# Reading a nanobody interface on an Mth938-like protein

The target is an Mth938-like domain-containing protein from Archaeoglobales, and the sequence here may cover just one domain. The site spans strands and loops, offering a nanobody a mixture of aromatic, charged and polar groups.

Target sequence: MRVESYSFGRIKINGKVYTNDVVVSQDRVINSSWWRKEGHNVHLEDIHEILNAKPEVVVFGTGSSGLMKVSKAVIDELKQRGIEVIQQPTSQAVQTFNRLVEEGKKVVLAAHLTC

Starting nanobody: EVQLLESGGGEVQPGGSLRLSCAASGFTFSDAILSWYRQAPGKQREWVSTIFMDGETLYAESVKGRFTISRDNAKNTLYLQMSSLRAEDTAVYYCAAVTIEYLRLGYGAPYDPQYWGQGTLVTVKP

Modelled complex:
Amino acid sequence: MRVESYSFGRIKINGKVYTNDVVVSQDRVINSSWWRKEGHNVHLEDIHEILNAKPEVVVFGTGSSGLMKVSKAVIDELKQRGIEVIQQPTSQAVQTFNRLVEEGKKVVLAAHLTC
Amino acid sequence: EVQLLESGGGEVQPGGSLRLSCAASGFTFSDAILSWYRQAPGKQREWVSTIFMDGETLYAESVKGRFTISRDNAKNTLYLQMSSLRAEDTAVYYCAAVTIEYLRLGYGAPYDPQYWGQGTLVTVKP
Repeated sequence: MRVESYSFGRIKINGKVYTNDVVVSQDRVINSSWWRKEGHNVHLEDIHEILNAKPEVVVFGTGSSGLMKVSKAVIDELKQRGIEVIQQPTSQAVQTFNRLVEEGKKVVLAAHLTC
Repeated sequence: EVQLLESGGGEVQPGGSLRLSCAASGFTFSDAILSWYRQAPGKQREWVSTIFMDGETLYAESVKGRFTISRDNAKNTLYLQMSSLRAEDTAVYYCAAVTIEYLRLGYGAPYDPQYWGQGTLVTVKP
């Protein structure tokens, strides 16, 4: 999987454009419409598919303005499972994801596409 | 008060052209993602096209190459140029908007509009 471009509200992955928040692994788009009850807050109920992918690294793209917060409970749960957590504005997060995929890591990008 | 007022609908022969306009007021037009939707009789409303604040555009497959979305931020107006019209394009066409301020609060999405117009009817004659 490769993120080819990201702009406010849209992301291109392997030739396909997505306009909803996404969860993508090194191998596939896991969720092309990643919805959260609190749009700018990631809670434990929001990460089920991330946990099921059993990645080495999760990269959270926090939006173009970095407004998405990852709760302490989520960070603690991921660390307890030995999963490295990276949080970056989405433009940086996509670059980090691509690099980790090229290094052969099991990685998930969970990207917020707007603010 | 926010208003989205569509105009330019009417009857047209197959293969014809129409230009729809949507006059907007009550929000910062240049800070909005703008879309056209349509609803044919007895069908669910469907997405037609979106234009982002930076001018980038997306189209439904059914209208690619025939419809052109544009915006004029100086006139607070959204447009849809429709050409090569077909019977299946018969629908009420809706202007829709979501503001960047609404998105900053964690609500909405480009596909989940904040505001809707009243609609304008386009009829393509058999």

Every structure here is computed, and every effect comes from comparing predicted interfaces, with nothing measured in a lab. Each step makes one swap in the parent, meaning the best design so far, and the parent stays the same unless a swap is said to be kept. Numbering runs sequentially along each chain and follows no antibody scheme.

## The CDR1 and CDR2 side

Q: The nanobody's Ile33, in the CDR1 binding loop, rests against target Phe8. What does I33Y do?

A: Predicted binding is much weaker. The variant cannot be placed reliably on the target, so its contacts are unknown. Tyrosine may be too bulky for the space beside Phe8.

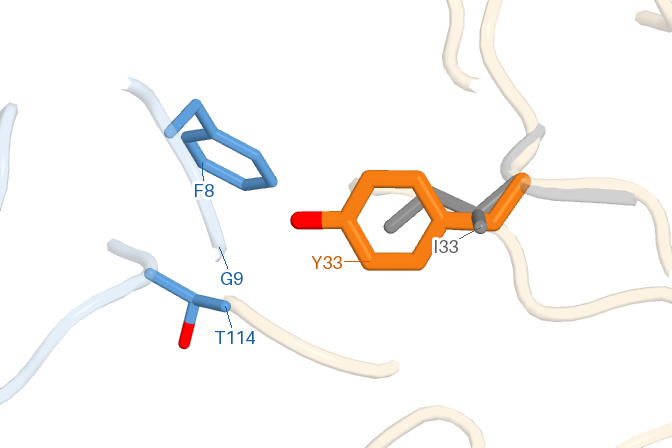
I33Y overlaid on the parent's pose, with the old side chain gray, the new one orange, and target Phe8, Gly9 and Thr114 blue. The close-ups each come from a single predicted structure, whose polar contacts are dashed; the text goes by what most predictions agree on, which may be fewer bonds.

Q: In CDR2, Asp54 forms a salt bridge, a pairing of opposite charges, with target Arg10. How does D54Y fare?

A: This variant is predicted to bind far more weakly, and its position on the target is uncertain. Tyrosine has no negative charge to offer Arg10, which is a likely cause.

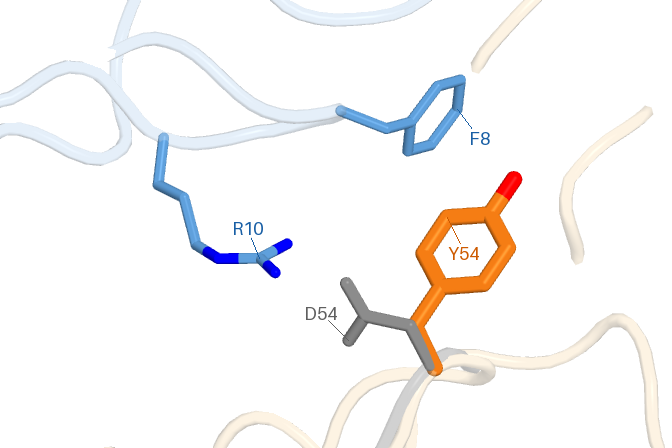
D54Y overlaid on the parent's pose, near target Phe8 and Arg10.

Q: Leu58 of CDR2 leans on target Val17. What happens with L58F?

A: Predicted binding is about the same. Phe58 touches both Val17 and Arg10, and the nanobody's Pro110 picks up a contact with target Gly9. There seems to be room for a ring, though added contacts need not mean a better interface.

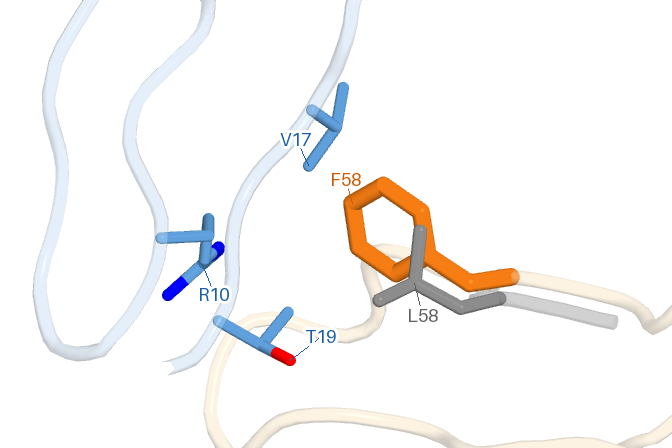
L58F with target Arg10, Val17 and Thr19.

Q: The ring of Phe52, also in CDR2, lies against target Gly9 and Arg10. What comes of F52T?

A: Binding is predicted to be much weaker, and no dependable arrangement emerges. Glycine has no side chain, so a flat ring can come close to its backbone. Small, branched threonine probably cannot cover that surface.

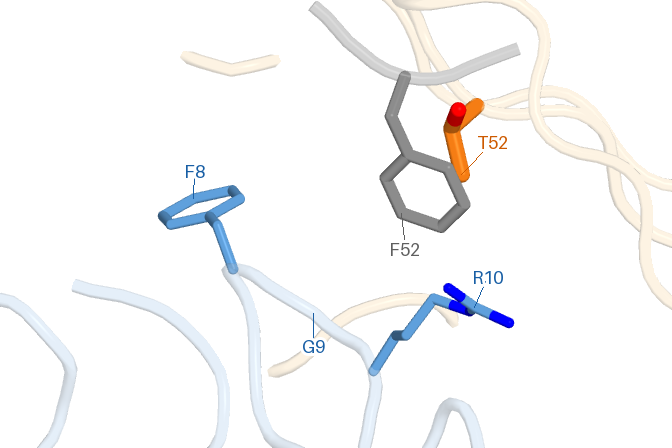
F52T beside target Phe8, Gly9 and Arg10.

## Around target Phe8, Gly9 and Arg10

Q: Ile100 contacts target Phe8 from CDR3. What is the effect of I100A?

A: The nanobody is predicted to bind much more weakly. Its placement is too uncertain to read contacts from, but alanine's lone methyl group plausibly leaves a gap beside the target's ring.

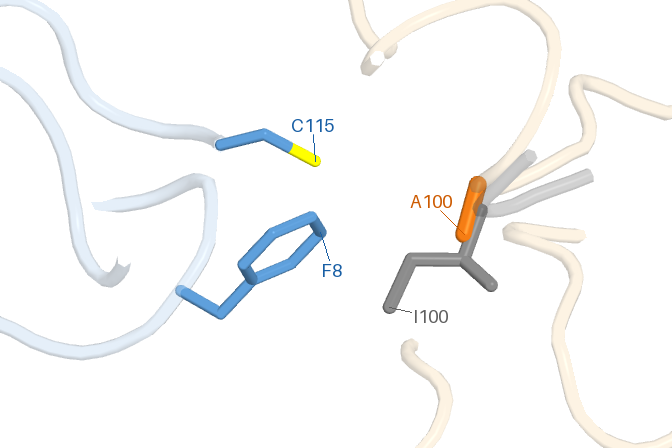
I100A with target Phe8 and Cys115.

Q: F52N puts a short amide where the nanobody's ring meets target Gly9 and Arg10. How does it compare with the parent?

A: Predicted binding is far weaker, with no trustworthy model of the complex. Asparagine's amide is flat, but probably too small and polar to stand in for phenylalanine.

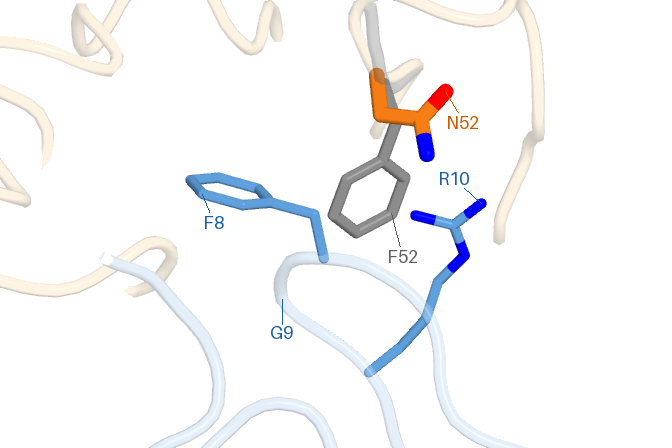
F52N overlaid on the parent's pose, by target Phe8, Gly9 and Arg10.

Q: Glutamine reaches one carbon farther. What does F52Q do at the same contact with target Gly9 and Arg10?

A: It too is predicted to bind much more weakly, and the docking is unresolved. Extra reach apparently does not replace a broad nonpolar face.

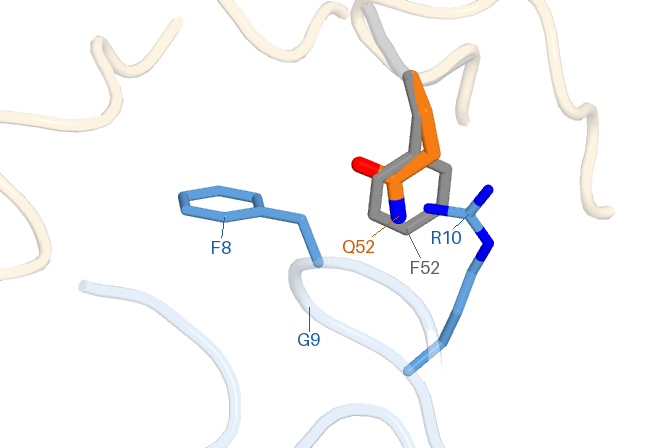
F52Q superposed on the parent's pose, with target Phe8, Gly9 and Arg10.

Q: Glu56 in CDR2 lies alongside target Arg10. What follows when E56Q removes its charge?

A: Predicted binding is essentially unchanged. Gln56 still rests against Arg10, which suggests that a charge at this position contributes little.

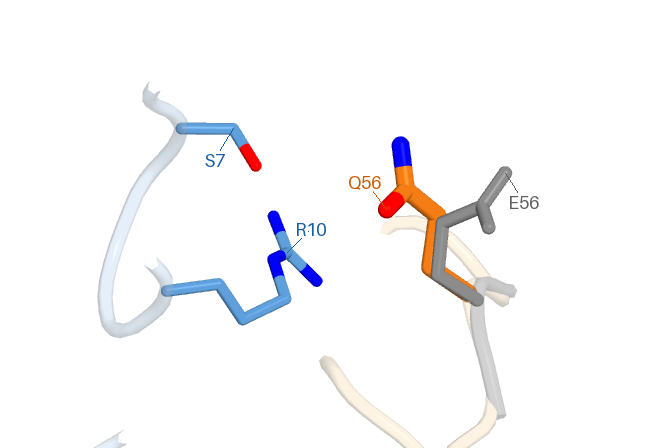
E56Q near target Ser7 and Arg10.

Q: F52D replaces the nanobody's ring over target Gly9 and Arg10 with an acid. How does that trade turn out?

A: Predicted binding is much weaker, and the variant has no well-defined placement. Aspartate can pair with arginine in principle, but here it probably cannot make up for the lost packing, and burying a charge is costly.

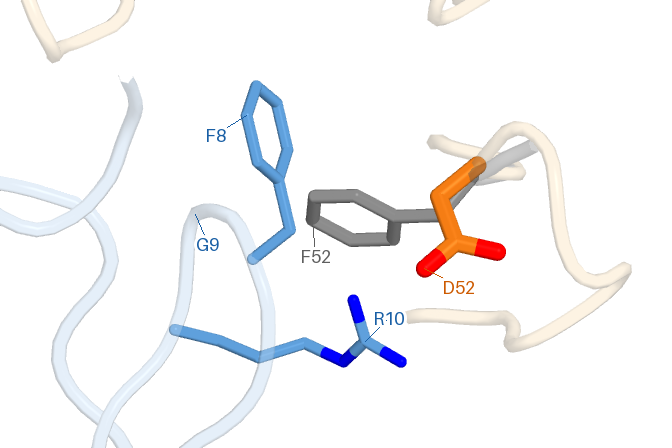
F52D overlaid on the parent's pose, beside target Phe8, Gly9 and Arg10.

Q: Back in CDR3, Ile100 touches target Phe8. What does the much larger side chain of I100W bring?

A: The variant is predicted to bind about as tightly as the parent. Trp100 keeps the Phe8 contact and also reaches target Cys115. The position seems to tolerate extra hydrophobic bulk without gaining from it.

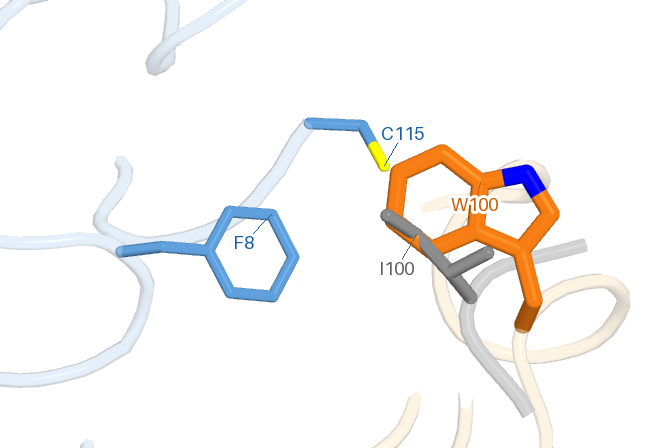
I100W with target Phe8 and Cys115.

Q: F52S sets a small hydroxyl side chain in place of the CDR2 ring on target Gly9 and Arg10. What is the result?

A: The prediction is for far weaker binding, again without a reliable structure. Serine joins threonine, asparagine, glutamine and aspartate here, and the simplest reading is that all lack the ring's large nonpolar surface.

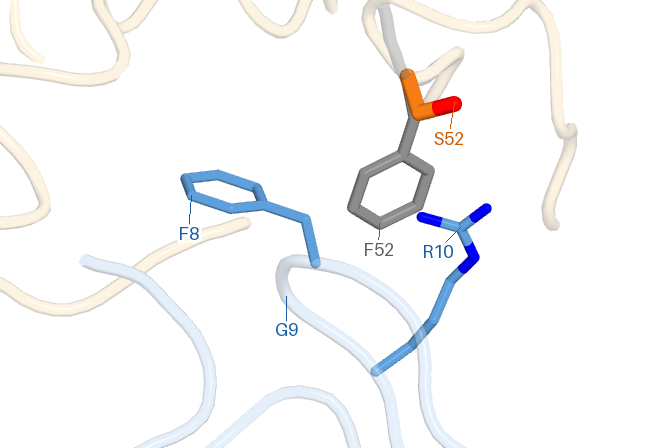
F52S superposed on the parent's pose, near target Phe8, Gly9 and Arg10.

Q: Leu103 is another CDR3 residue against target Phe8. How does the modest swap L103V play out?

A: The nanobody is predicted to bind much more weakly, and where it would sit is unclear. Valine is still hydrophobic, but it is shorter and branches closer to the backbone, so it may fall short of Phe8 or disturb the loop.

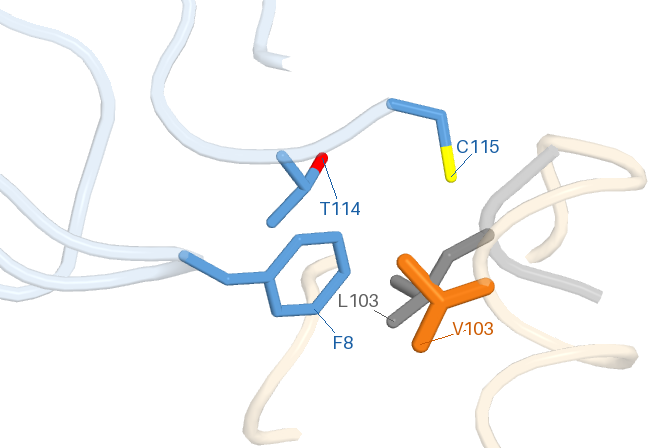
L103V with target Phe8, Thr114 and Cys115.

## The stretch from target Val17 to Asn20

Q: Tyr111 in CDR3 presses against target Asn20. What does Y111S change?

A: Predicted binding is much stronger, and this variant becomes the parent. Ser111 makes a hydrogen bond to Asn20, while neighbouring Pro110 gains a contact with target Gly9. A small polar group probably suits asparagine's amide better than a bulky ring does, and may let the loop settle closer. The Pro110 contact also appears with L58F, so it is unlikely to explain the gain alone.

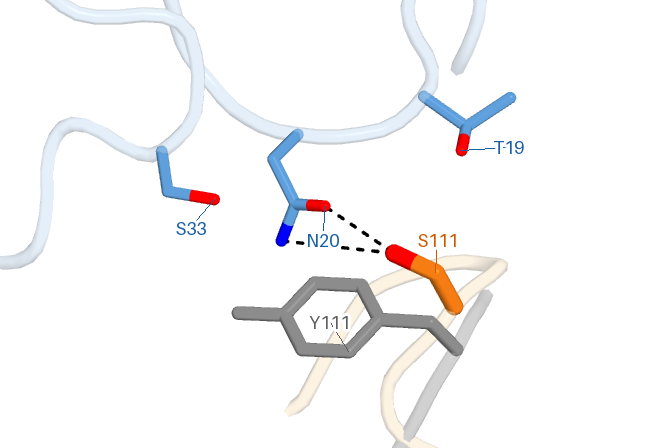
Y111S among target Thr19, Asn20 and Ser33.

Q: With Ser111 now in the parent, this step returns to CDR2, where Leu58 meets target Val17. How does L58Q do?

A: Predicted binding is weaker. Gln58 still touches Val17, but a polar amide is presumably a poorer partner for valine's methyl groups. That fits with leucine and phenylalanine, both nonpolar, performing alike.

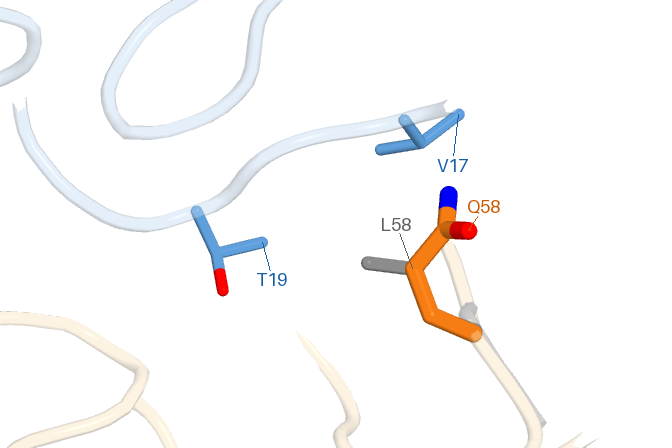
L58Q beside target Val17 and Thr19.

## The neighbours of target Arg10 and Phe8

Q: The nanobody's Asp54 still holds its salt bridge to target Arg10. What happens with D54W?

A: This variant is predicted to bind far more weakly. Trp54 lies against target Phe8, the salt bridge is gone, and the nanobody's Met53 loses its own contact with Phe8. As with tyrosine, the missing charge is a likely cause, perhaps compounded by crowding.

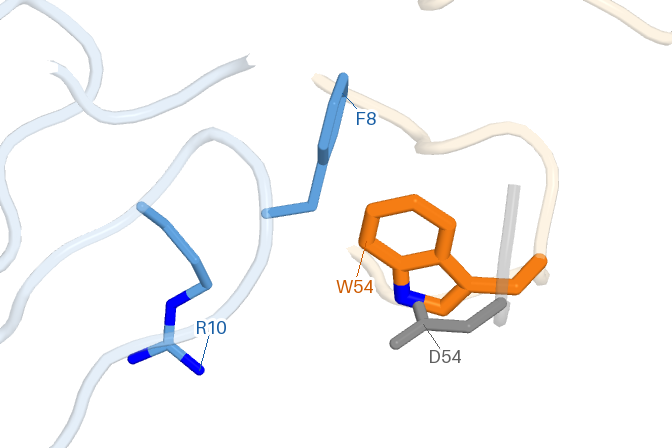
D54W with target Phe8 and Arg10.

Q: D54E lengthens the CDR2 acid that pairs with target Arg10. Does the extra carbon matter?

A: Predicted binding stays roughly level, so the parent retains aspartate. Glu54 preserves the salt bridge, and the nanobody's Ser111 adds a contact with target Thr19. Set beside the aromatic swaps, this suggests that charge matters more here than exact length.

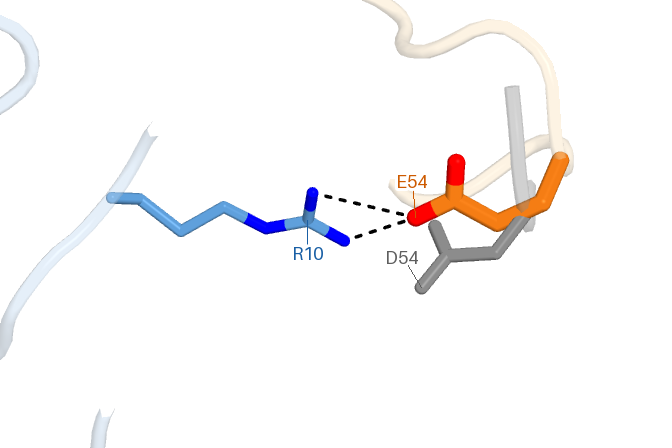
D54E next to target Arg10.

Q: In the current parent, Glu56 both lies against target Arg10 and forms a salt bridge with it. What does removing the side chain with E56G do?

A: The nanobody is predicted to bind more tightly, and the swap is kept. Gly56 only grazes Arg10, so the contacts do not explain the gain. One possibility is that glycine allows a more comfortable CDR2 backbone shape, which neither glutamate nor glutamine would offer.

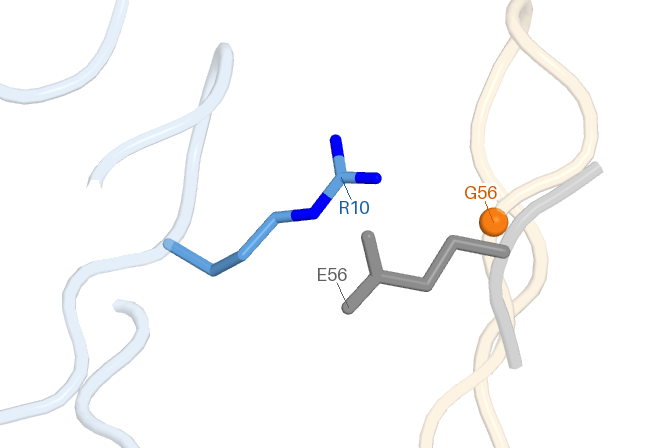
E56G beside target Arg10.

Q: The parent now carries Gly56 and Ser111, with Ile100 still against target Phe8. What comes of I100L, which only moves a methyl branch?

A: Predicted binding is stronger, and this swap is carried forward too. Leu100 touches Phe8 just as isoleucine does, so no new partner accounts for the difference. With alanine apparently too small and tryptophan no better than isoleucine, leucine's shape may simply fit the ring more closely.

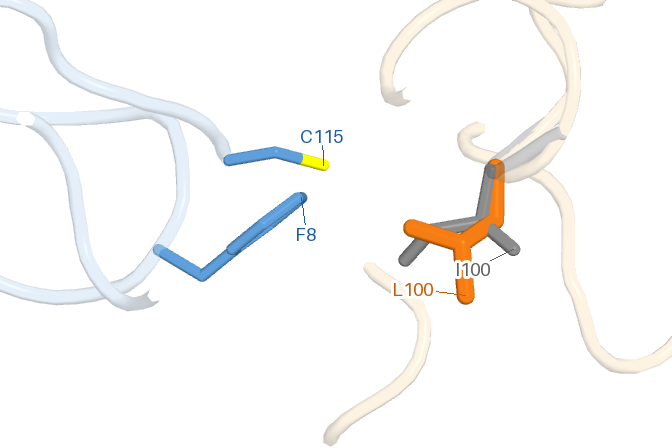
I100L with target Phe8 and Cys115.

## The interface as a whole

The best design in the series is E56G+I100L+Y111S. It is predicted to bind much more tightly than the starting nanobody, and its interface is modelled with confidence.

Final nanobody: EVQLLESGGGEVQPGGSLRLSCAASGFTFSDAILSWYRQAPGKQREWVSTIFMDGGTLYAESVKGRFTISRDNAKNTLYLQMSSLRAEDTAVYYCAAVTLEYLRLGYGAPSDPQYWGQGTLVTVKP

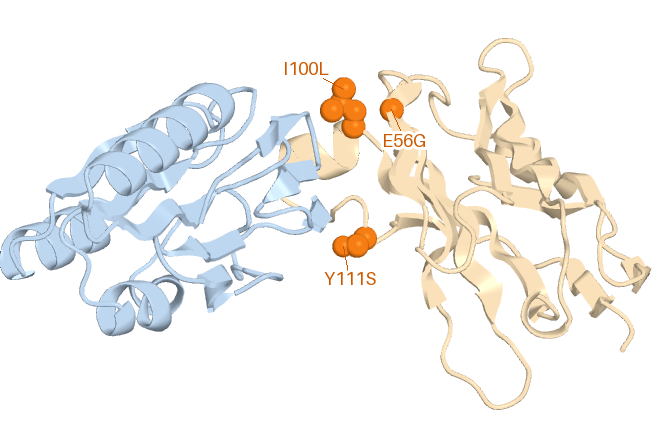
The whole final complex, with the target pale blue, the nanobody pale orange and the side chains that differ from the start as orange spheres.

The predictions favor a hydrophobic cluster around target Phe8, supplied by the nanobody's Ile33, Met53, Leu100 and Leu103. Shape appears to count: leucine is the best residue tried at 100, while alanine there, valine at 103 and tyrosine at 33 are all swaps to avoid.

In CDR2, they favor the Phe52 ring over target Gly9 and Arg10, an acid at 54 to pair with Arg10, and a nonpolar side chain at 58 against target Val17. Smaller polar residues at 52 and large aromatics at 54 sharply weaken predicted binding. Position 56 does best as glycine, so not every modelled salt bridge is worth preserving.

Elsewhere in CDR3, the predictions prefer a small hydrogen-bonding serine at 111 to a tyrosine opposite target Asn20. The nanobody's Arg104 makes a backbone hydrogen bond to target His40 and touches Cys115, and its Pro110 meets target Gly9 and Thr19, though these positions, like Met53, go untested. Overall, the predictions favor a binder that fits closely around target Phe8, covers Gly9 with a ring, and offers well-placed polar partners to Arg10 and Asn20.